# Nanobody mutations against a Parasphingorhabdus response regulator

Target, a response regulator from Parasphingorhabdus sp.: MARILIADDDALIGEVVSHILKERGHEVVVADDGAEALEMILLDRPDIIILDNLMPGLKGIEVFTRLQNRTTTATIPVIMLTAQTGRNHMVEAYDAGVTDYMTKPFEPACLADRISDIVDRKCRKLQSSEEPV

Starting nanobody binder, numbered sequentially along its chain: EVQLVESGGGVVQPGGSLRLSCAASGSIKNIDILAWYRQAPGKQRELVALIVLGGVRGSADSVKGRFTISRVNAKDTVYLQMNSLRPEDTALYYCYMEEWPGGRSIEYWGQGTLVTVSS

Backbone model:
């Protein structure tokens, strides 16, 4: 169970991703642009952020950079969504501190699985032991 | 050196209203965030309301529908309209402005104005 913010100006992406994450038991809020996303994050800190790079106003990378400059938000896991392809772009995003990077189009179930992995890693860090895999 | 100066605090009865104002002593060129924070006795400072670039505004759930942030576009002046005040709104209220010149944030804090809501 995590509180997830999705920032994407494509309403269909917001609806589809929100639907599957809610089915997985997560609480979801949706922002339609970068300024709205920043406003929502600062007012009520989410556990995980899904952030489209191309949005009106503040772009996703600009939102990410602002979050990184604040100790209260710098540690929130961020998954960046983008239409840009190429292994070099993914490496650069990871080096900048983005938790994960996915290209569009993507399978909503795959994104939901990555969210579950992030949540599971957080739970393991809070516990003293875990089952062998 | 830019200073933020708050005014408009005071004592008010529950259900009453106050309007806080904040002015900068100089010019801040690239304001990205305008906000009000508050700190009640024995509590941590919390964000109450903000305006983000492009005029997107919001308020914390605890004051939603009661407090409204606004600005005067021609000046670096920001207001907080507080309606339907409750005893739990008693706090020192701080004005906050942030600019983002060249990818780095610069924060400005006021000294605070006291709001007391007492029956």
């Amino acid at each position: 169970m995590a509180r997830i913010l999705i920032a994407d100006d494509d309403a269909l992406i917001g609806e589809v991703v929100s639907h599957i994450l809610k089915e997985r038991g997560h609480e979801v809020v949706v922002a339609d642009d970068g300024a709205e996303a920043l406003e929502m994050i600062l007012l009520d800190r989410p556990d995980i952020i899904i952030l489209d790079n191309l949005m009106p106003g503040l772009k996703g990378i600009e939102v990410f950079t602002r979050l990184q400059n604040r100790t209260t938000t710098a540690t929130i896991p961020v998954i960046m969504l983008t239409a840009q392809t190429g292994r070099n772009h993914m490496v650069e995003a990871y080096d900048a501190g983005v938790t994960d990077y996915m290209t569009k189009p993507f399978e909503p179930a795959c994104l939901a699985d990555r969210i579950s992995d992030i949540v599971d890693r957080k739970c393991r860090k809070l516990q003293s032991s875990e089952e062998p895999v | 050196e830019v200073q933020l100066v708050e005014s408009g605090g005071g004592v008010v009865q529950p259900g009453g209203s106050l309007r806080l104002s904040c002015a900068a002593s100089g010019s801040i060129k690239n304001i990205d965030i305008l906000a009000w924070y508050r700190q009640a006795p024995g509590k941590q400072r919390e964000l109450v309301a903000l305006i983000v670039l492009g005029g997107v505004r919001g308020s914390a759930d605890s004051v939603k529908g009661r407090f409204t942030i606004s600005r005067v576009n021609a000046k670096d002046t920001v207001y907080l309209q507080m309606n339907s005040l409750r005893p739990e709104d008693t706090a020192l209220y701080y004005c906050y402005m942030e600019e983002w010149p060249g990818g780095r944030s610069i924060e400005y804090w006021g000294q605070g104005t006291l709001v007391t809501v007492s029956s």

All structures here are computed models, and the binding outcomes are predictions, not measurements.

## Step 1: Gly58Lys and Trp100Lys

Gly58Lys with Trp100Lys versus the starting design: the start has a large advantage in predicted binding. In the binder's CDR3 loop, Trp100 rests against target Thr65, Arg66 and Asn69, while Gly58 in CDR2 grazes target Glu39 and Leu43. The variant cannot be placed reliably. Lysine may be a poor substitute for a broad ring beside a positive arginine.

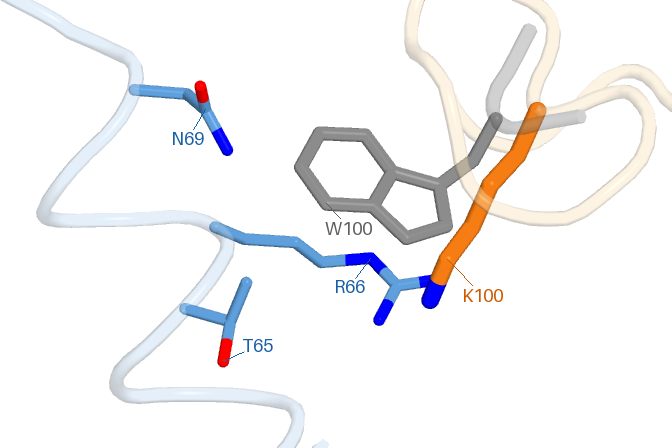
Trp100Lys overlaid on the earlier pose, with the old side chain gray, the new one orange, and target Thr65, Arg66 and Asn69 blue. In every panel, a dashed line is a polar contact in that particular model; the text follows the consensus of the predictions, so the two can differ.

## Step 2: Ile33Ser, Leu53Tyr and Val56Leu

Binding under Ile33Ser, Leu53Tyr and Val56Leu is predicted to be severely impaired. Ile33 in CDR1 brushes target Leu38, Leu42 and Arg70. In CDR2, Leu53 meets target Leu58, and Val56 meets target Ala35 and Glu39. No dependable complex emerges, perhaps because the larger CDR2 side chains crowd these contacts.

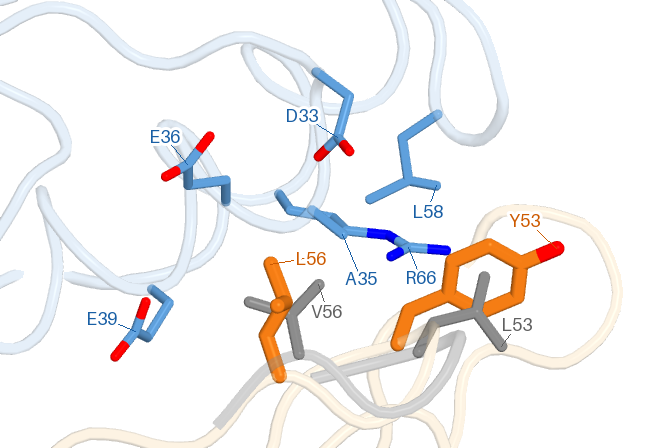
Val56Leu and Leu53Tyr with target Ala35, Glu39 and Leu58.

## Step 3: Lys29Ser, Ile31Asp and Val52Ile

The variant with Lys29Ser, Ile31Asp and Val52Ile has lower predicted affinity than the best design so far. Lys29 and Ile31 in CDR1 make no lasting target contact, whereas Val52 in CDR2 sits against target Ala35, Leu38 and Glu39. The variant's placement is uncertain, and the contacts do not explain the loss.

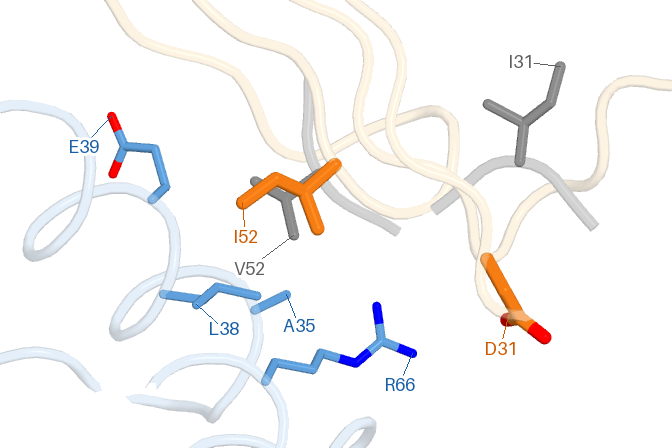
Val52Ile and Ile31Asp with target Ala35, Leu38, Glu39 and Arg66.

## Step 4: Leu53Phe and Ser59Phe

Leu53Phe with Ser59Phe versus the best design so far: predicted binding strongly favors the existing design. Leu53 makes a nonpolar contact with target Leu58, and Ser59, also in CDR2, just reaches target Leu43. The variant finds no convincing fit. Phenylalanine suits leucine chemically, so the difficulty may be size or shape.

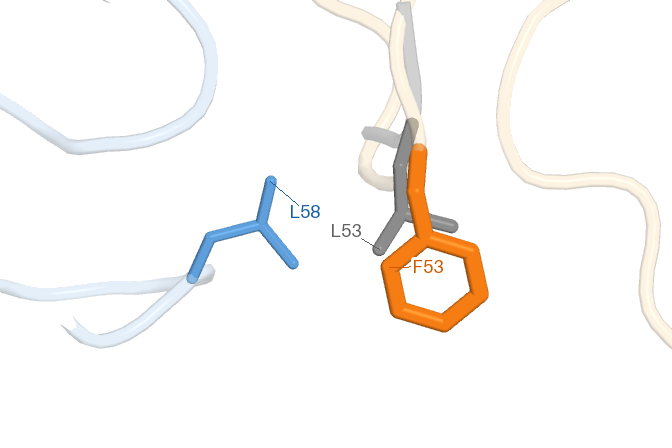
Leu53Phe with target Leu58.

## Step 5: Leu50His and Leu53Phe

Under Leu50His and Leu53Phe, modeled binding is greatly weakened. Leu50 in CDR2 lies against Glu39, Leu42 and Leu43 on a target helix. The new contacts are unresolved, but polar histidine probably suits that largely oily patch poorly. The repeated change beside target Leu58 could also contribute.

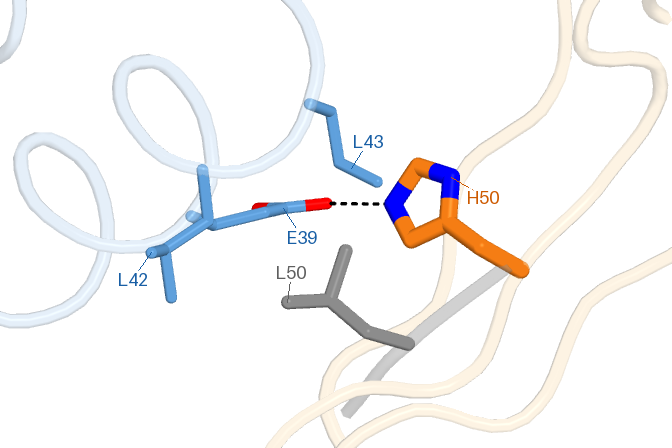
Leu50His with target Glu39, Leu42 and Leu43.

## Step 6: Leu50Phe and Trp100Met

The variant with Leu50Phe and Trp100Met has far lower predicted affinity than the best design so far. Both replacements are hydrophobic, yet no trustworthy pose results. Shape may matter too: phenylalanine could crowd target Leu42 and Leu43, and methionine lacks the flat face that tryptophan offers target Arg66.

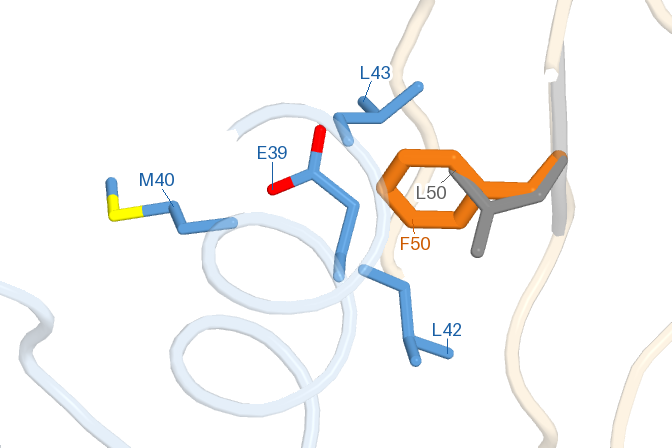
Leu50Phe overlaid on the earlier pose, with target Glu39, Leu42 and Leu43.

## Step 7: Asp32Gln, Val52Ile and Gly55Asp

Asp32Gln, Val52Ile and Gly55Asp versus the best design so far: the predicted binding advantage goes to the variant. All three mutations are carried forward.

In CDR1, Gln32 gives up the aspartate's salt bridge to target Arg66. Position 55 in CDR2 has no stable target contact before or after. Ile52 keeps valine's partners, target Ala35, Leu38 and Glu39. Elsewhere, binder Trp100 leaves target Thr65 and gains Leu38 and Leu58, while the backbone of binder Arg104 gains a hydrogen bond to target Arg66.

A more hydrophobic seat for the tryptophan may explain the gain. Val52Ile also appears in the losing variant of step 3, so it cannot be credited alone.

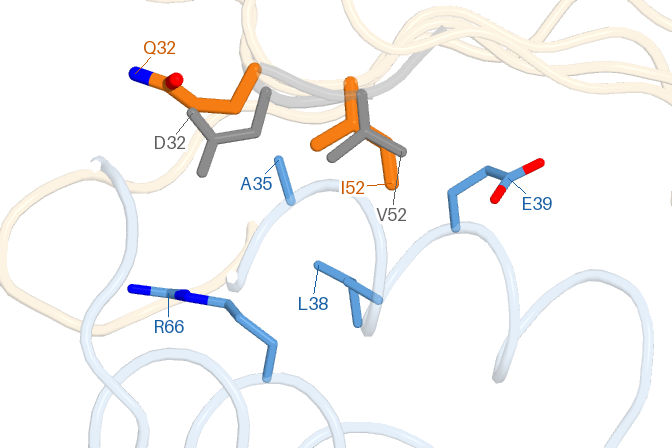
Val52Ile and Asp32Gln with target Ala35, Leu38, Glu39 and Arg66.

## Step 8: Leu50Arg and Gly103Asn

Binding under Leu50Arg and Gly103Asn is expected to be much poorer. The variant has no reliable pose. Arg50 would bring a charge against target Leu42 and Leu43, which is probably costly. Gly103 in CDR3 only skims target Thr65, Arg66 and Asn69.

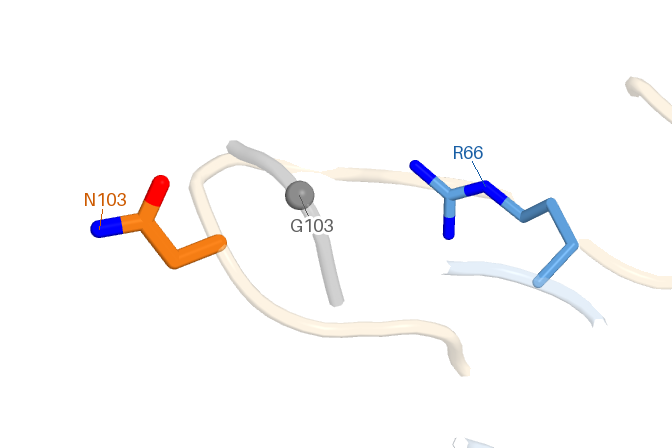
Gly103Asn overlaid on the earlier pose, with target Arg66.

## Step 9: Trp100Gln and Ser105Glu

The variant with Trp100Gln and Ser105Glu falls far below the best design so far in computed affinity. Trp100 covers target Leu38, Leu58 and Arg66, and Ser105 in CDR3 hydrogen-bonds to target Arg66 and Asn69. The new arrangement is uncertain, but a smaller, polar glutamine is unlikely to replace the ring's packing.

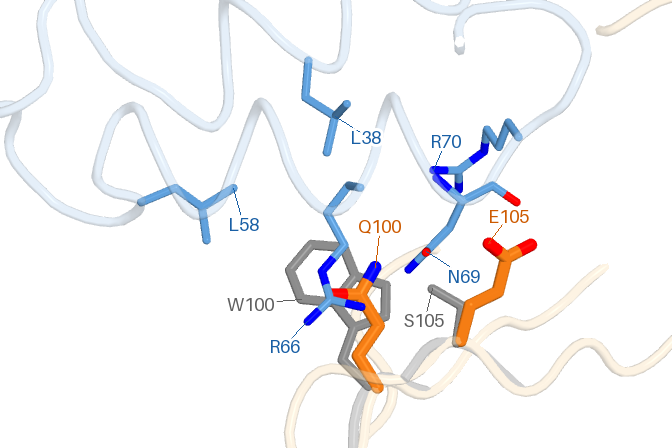
Ser105Glu and Trp100Gln overlaid on the earlier pose, with target Leu38, Leu58, Arg66 and Asn69.

## Step 10: Leu50Tyr, Val56Leu and Gly58Gln

Leu50Tyr, Val56Leu and Gly58Gln versus the best design so far: the existing design keeps a wide lead in predicted binding. All three CDR2 positions face the target helix around Glu39, although Gly58 hardly reaches it. Each residue grows, so crowding could explain why no clear binding mode appears.

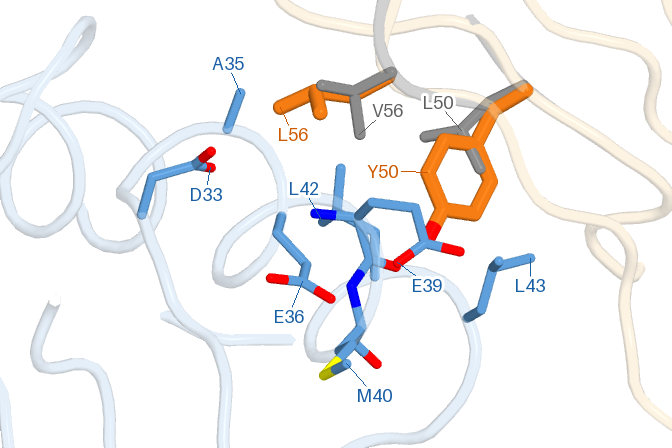
Leu50Tyr and Val56Leu overlaid on the earlier pose, with target Ala35, Glu39, Leu42 and Leu43.

## Step 11: Ile52Ala and Arg104Tyr

Under Ile52Ala and Arg104Tyr, predicted binding is sharply reduced. The complex is poorly defined. Alanine probably leaves a gap where Ile52 meets target Ala35, Leu38 and Glu39. Arg104 in CDR3 holds target Arg66 through its backbone, so the tyrosine's effect is harder to judge.

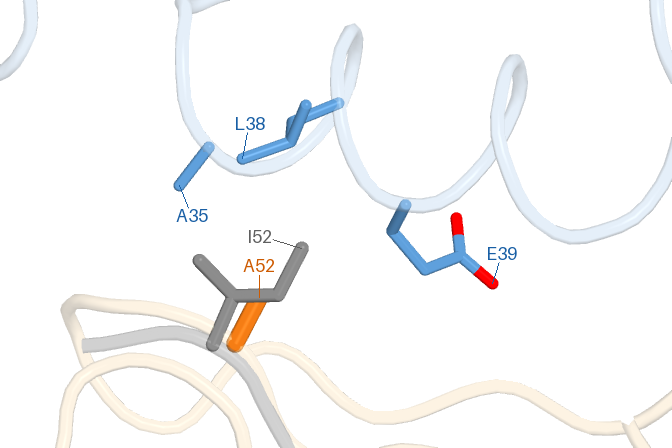
Ile52Ala with target Ala35, Leu38 and Glu39.

## Step 12: Pro101Arg and Arg104Ile

The variant with Pro101Arg and Arg104Ile has higher predicted affinity than the best design so far, and both CDR3 mutations are kept.

Neither residue at position 101 contacts the target consistently, and Ile104 retains the backbone hydrogen bond to target Arg66. Binder Gly102 adds its own backbone bond to that arginine, while Leu50 loses contact with target Leu43 and Ile52 with target Ala35. Removing proline may let the loop settle differently, or removing the charge at 104 may ease repulsion from target Arg66.

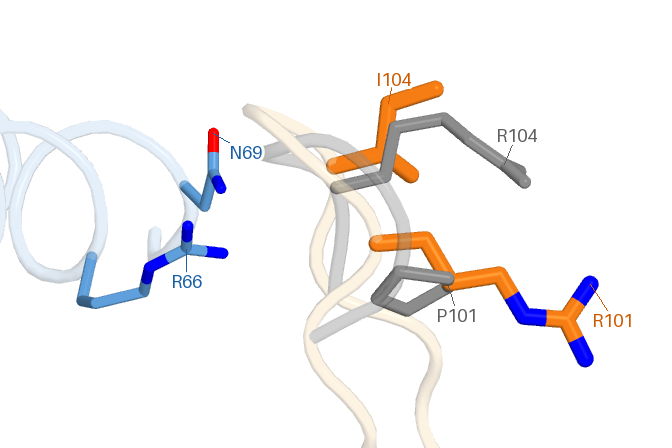
Arg104Ile and Pro101Arg with target Arg66 and Asn69.

## Step 13: Gly103Arg and Ser105Asp

Gly103Arg with Ser105Asp versus the best design so far: modeled binding favors the variant, and both mutations stay.

Arg103 keeps glycine's backbone hydrogen bond to target Asn69 and adds packing against target Thr65. Asp105, like serine, touches and hydrogen-bonds to target Asn69, but now lies against target Arg66 and forms a salt bridge with it. The charge pairing and added packing plausibly outweigh the loss of binder Ile104's backbone bond to that arginine.

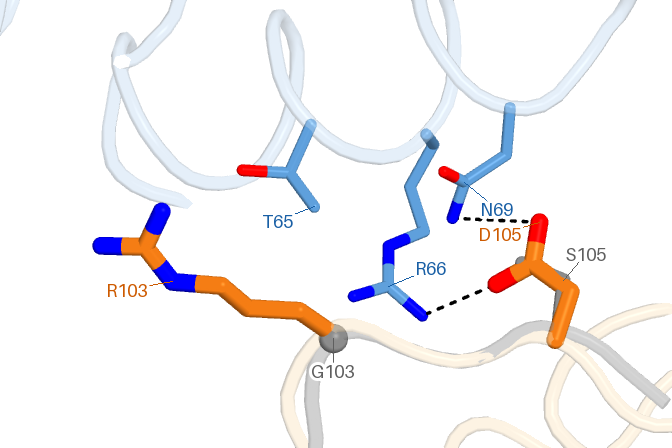
Gly103Arg and Ser105Asp with target Thr65, Arg66 and Asn69.

## Step 14: Tyr96Gln, Glu98Tyr and Arg103Ser

Binding under Tyr96Gln, Glu98Tyr and Arg103Ser is predicted to suffer greatly. In CDR3, Gln96 loses tyrosine's faint contact with target Arg70, and Tyr98 leans on that arginine without glutamate's salt bridge. Ser103 keeps the backbone bond to target Asn69 but loses target Thr65. The lost charge pair and packing probably dominate, even though framework Asp61 no longer sits near the like-charged target Asp44.

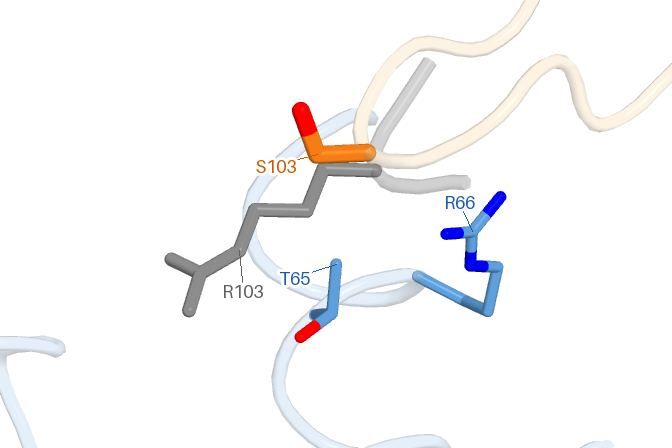
Arg103Ser with target Thr65 and Arg66.

## Step 15: Trp100Glu and Asp105Asn

The variant with Trp100Glu and Asp105Asn has much lower expected affinity than the best design so far. It cannot be positioned with confidence. Glu100 would put a charge beside target Leu38 and Leu58, and neutral Asn105 cannot form a salt bridge with target Arg66. Either could contribute.

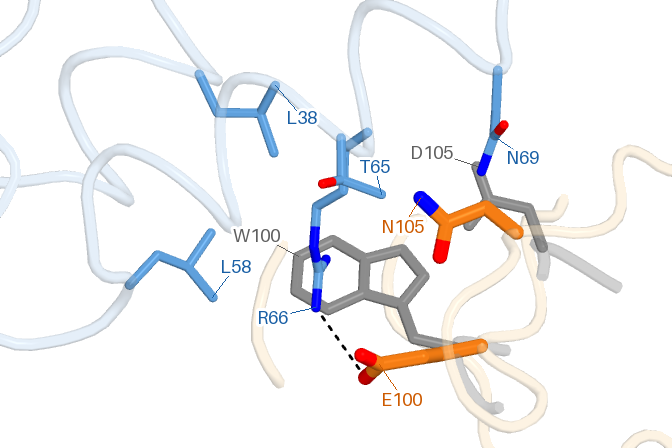
Asp105Asn and Trp100Glu with target Leu38, Leu58, Arg66 and Asn69.

## Step 16: Leu50Phe, Arg57Met and Gly102Ile

Leu50Phe, Arg57Met and Gly102Ile versus the best design so far: the existing design is far ahead in predicted binding. The variant's pose is unresolved. Phe50 may again crowd the target helix, and Met57 in CDR2 removes a positive charge that just reaches target Glu39. Ile102 could strain the backbone that bonds to target Arg66.

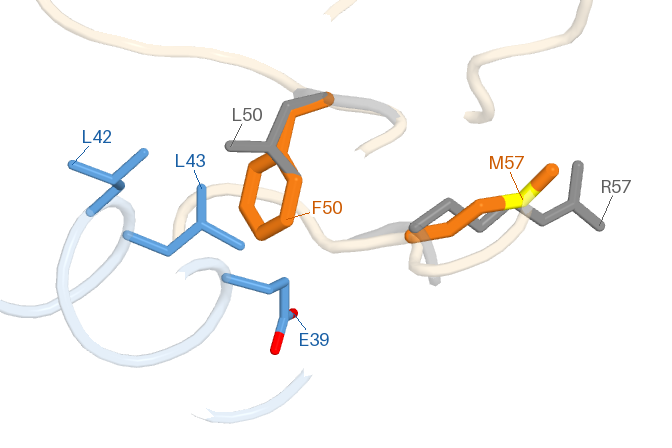
Leu50Phe and Arg57Met overlaid on the earlier pose, with target Glu39, Leu42 and Leu43.

## The resulting design

The best design overall comes from step 13 and carries Asp32Gln, Val52Ile, Gly55Asp, Pro101Arg, Gly103Arg, Arg104Ile and Ser105Asp. It is predicted to bind far better than the start, and its interface is modeled with confidence.

Final sequence: EVQLVESGGGVVQPGGSLRLSCAASGSIKNIQILAWYRQAPGKQRELVALIILGDVRGSADSVKGRFTISRVNAKDTVYLQMNSLRPEDTALYYCYMEEWRGRIDIEYWGQGTLVTVSS

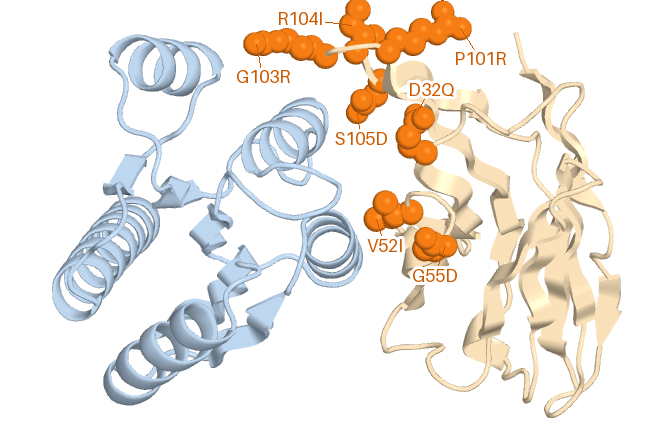
The final complex, with the target pale blue, the binder pale orange, and side chains that differ from the start as orange spheres.

## What this target wants from a binder

Along the target helix from Ala35 to Leu43, the predictions favor medium-sized aliphatic side chains: framework Leu47 and CDR2 Leu50, Ile52 and Val56. Binder Leu53 covers target Leu58, and the large ring of Trp100 spans target Leu38, Leu58 and Arg66.

On the target helix from Thr65 to Arg70, they favor acidic partners for the arginines, with binder Glu98 at target Arg70 and binder Asp105 at target Arg66. The CDR3 backbone at Gly102 and Arg103 supplies hydrogen bonds to target Arg66 and Asn69, and Arg103 also rests on target Thr65.

The predictions disfavor replacing binder Leu50 or Trp100, enlarging positions 53, 56 or 58, shrinking position 52 to alanine, and removing the acids at 98 or 105. Every step combines mutations, so these preferences are inferences from groups of changes.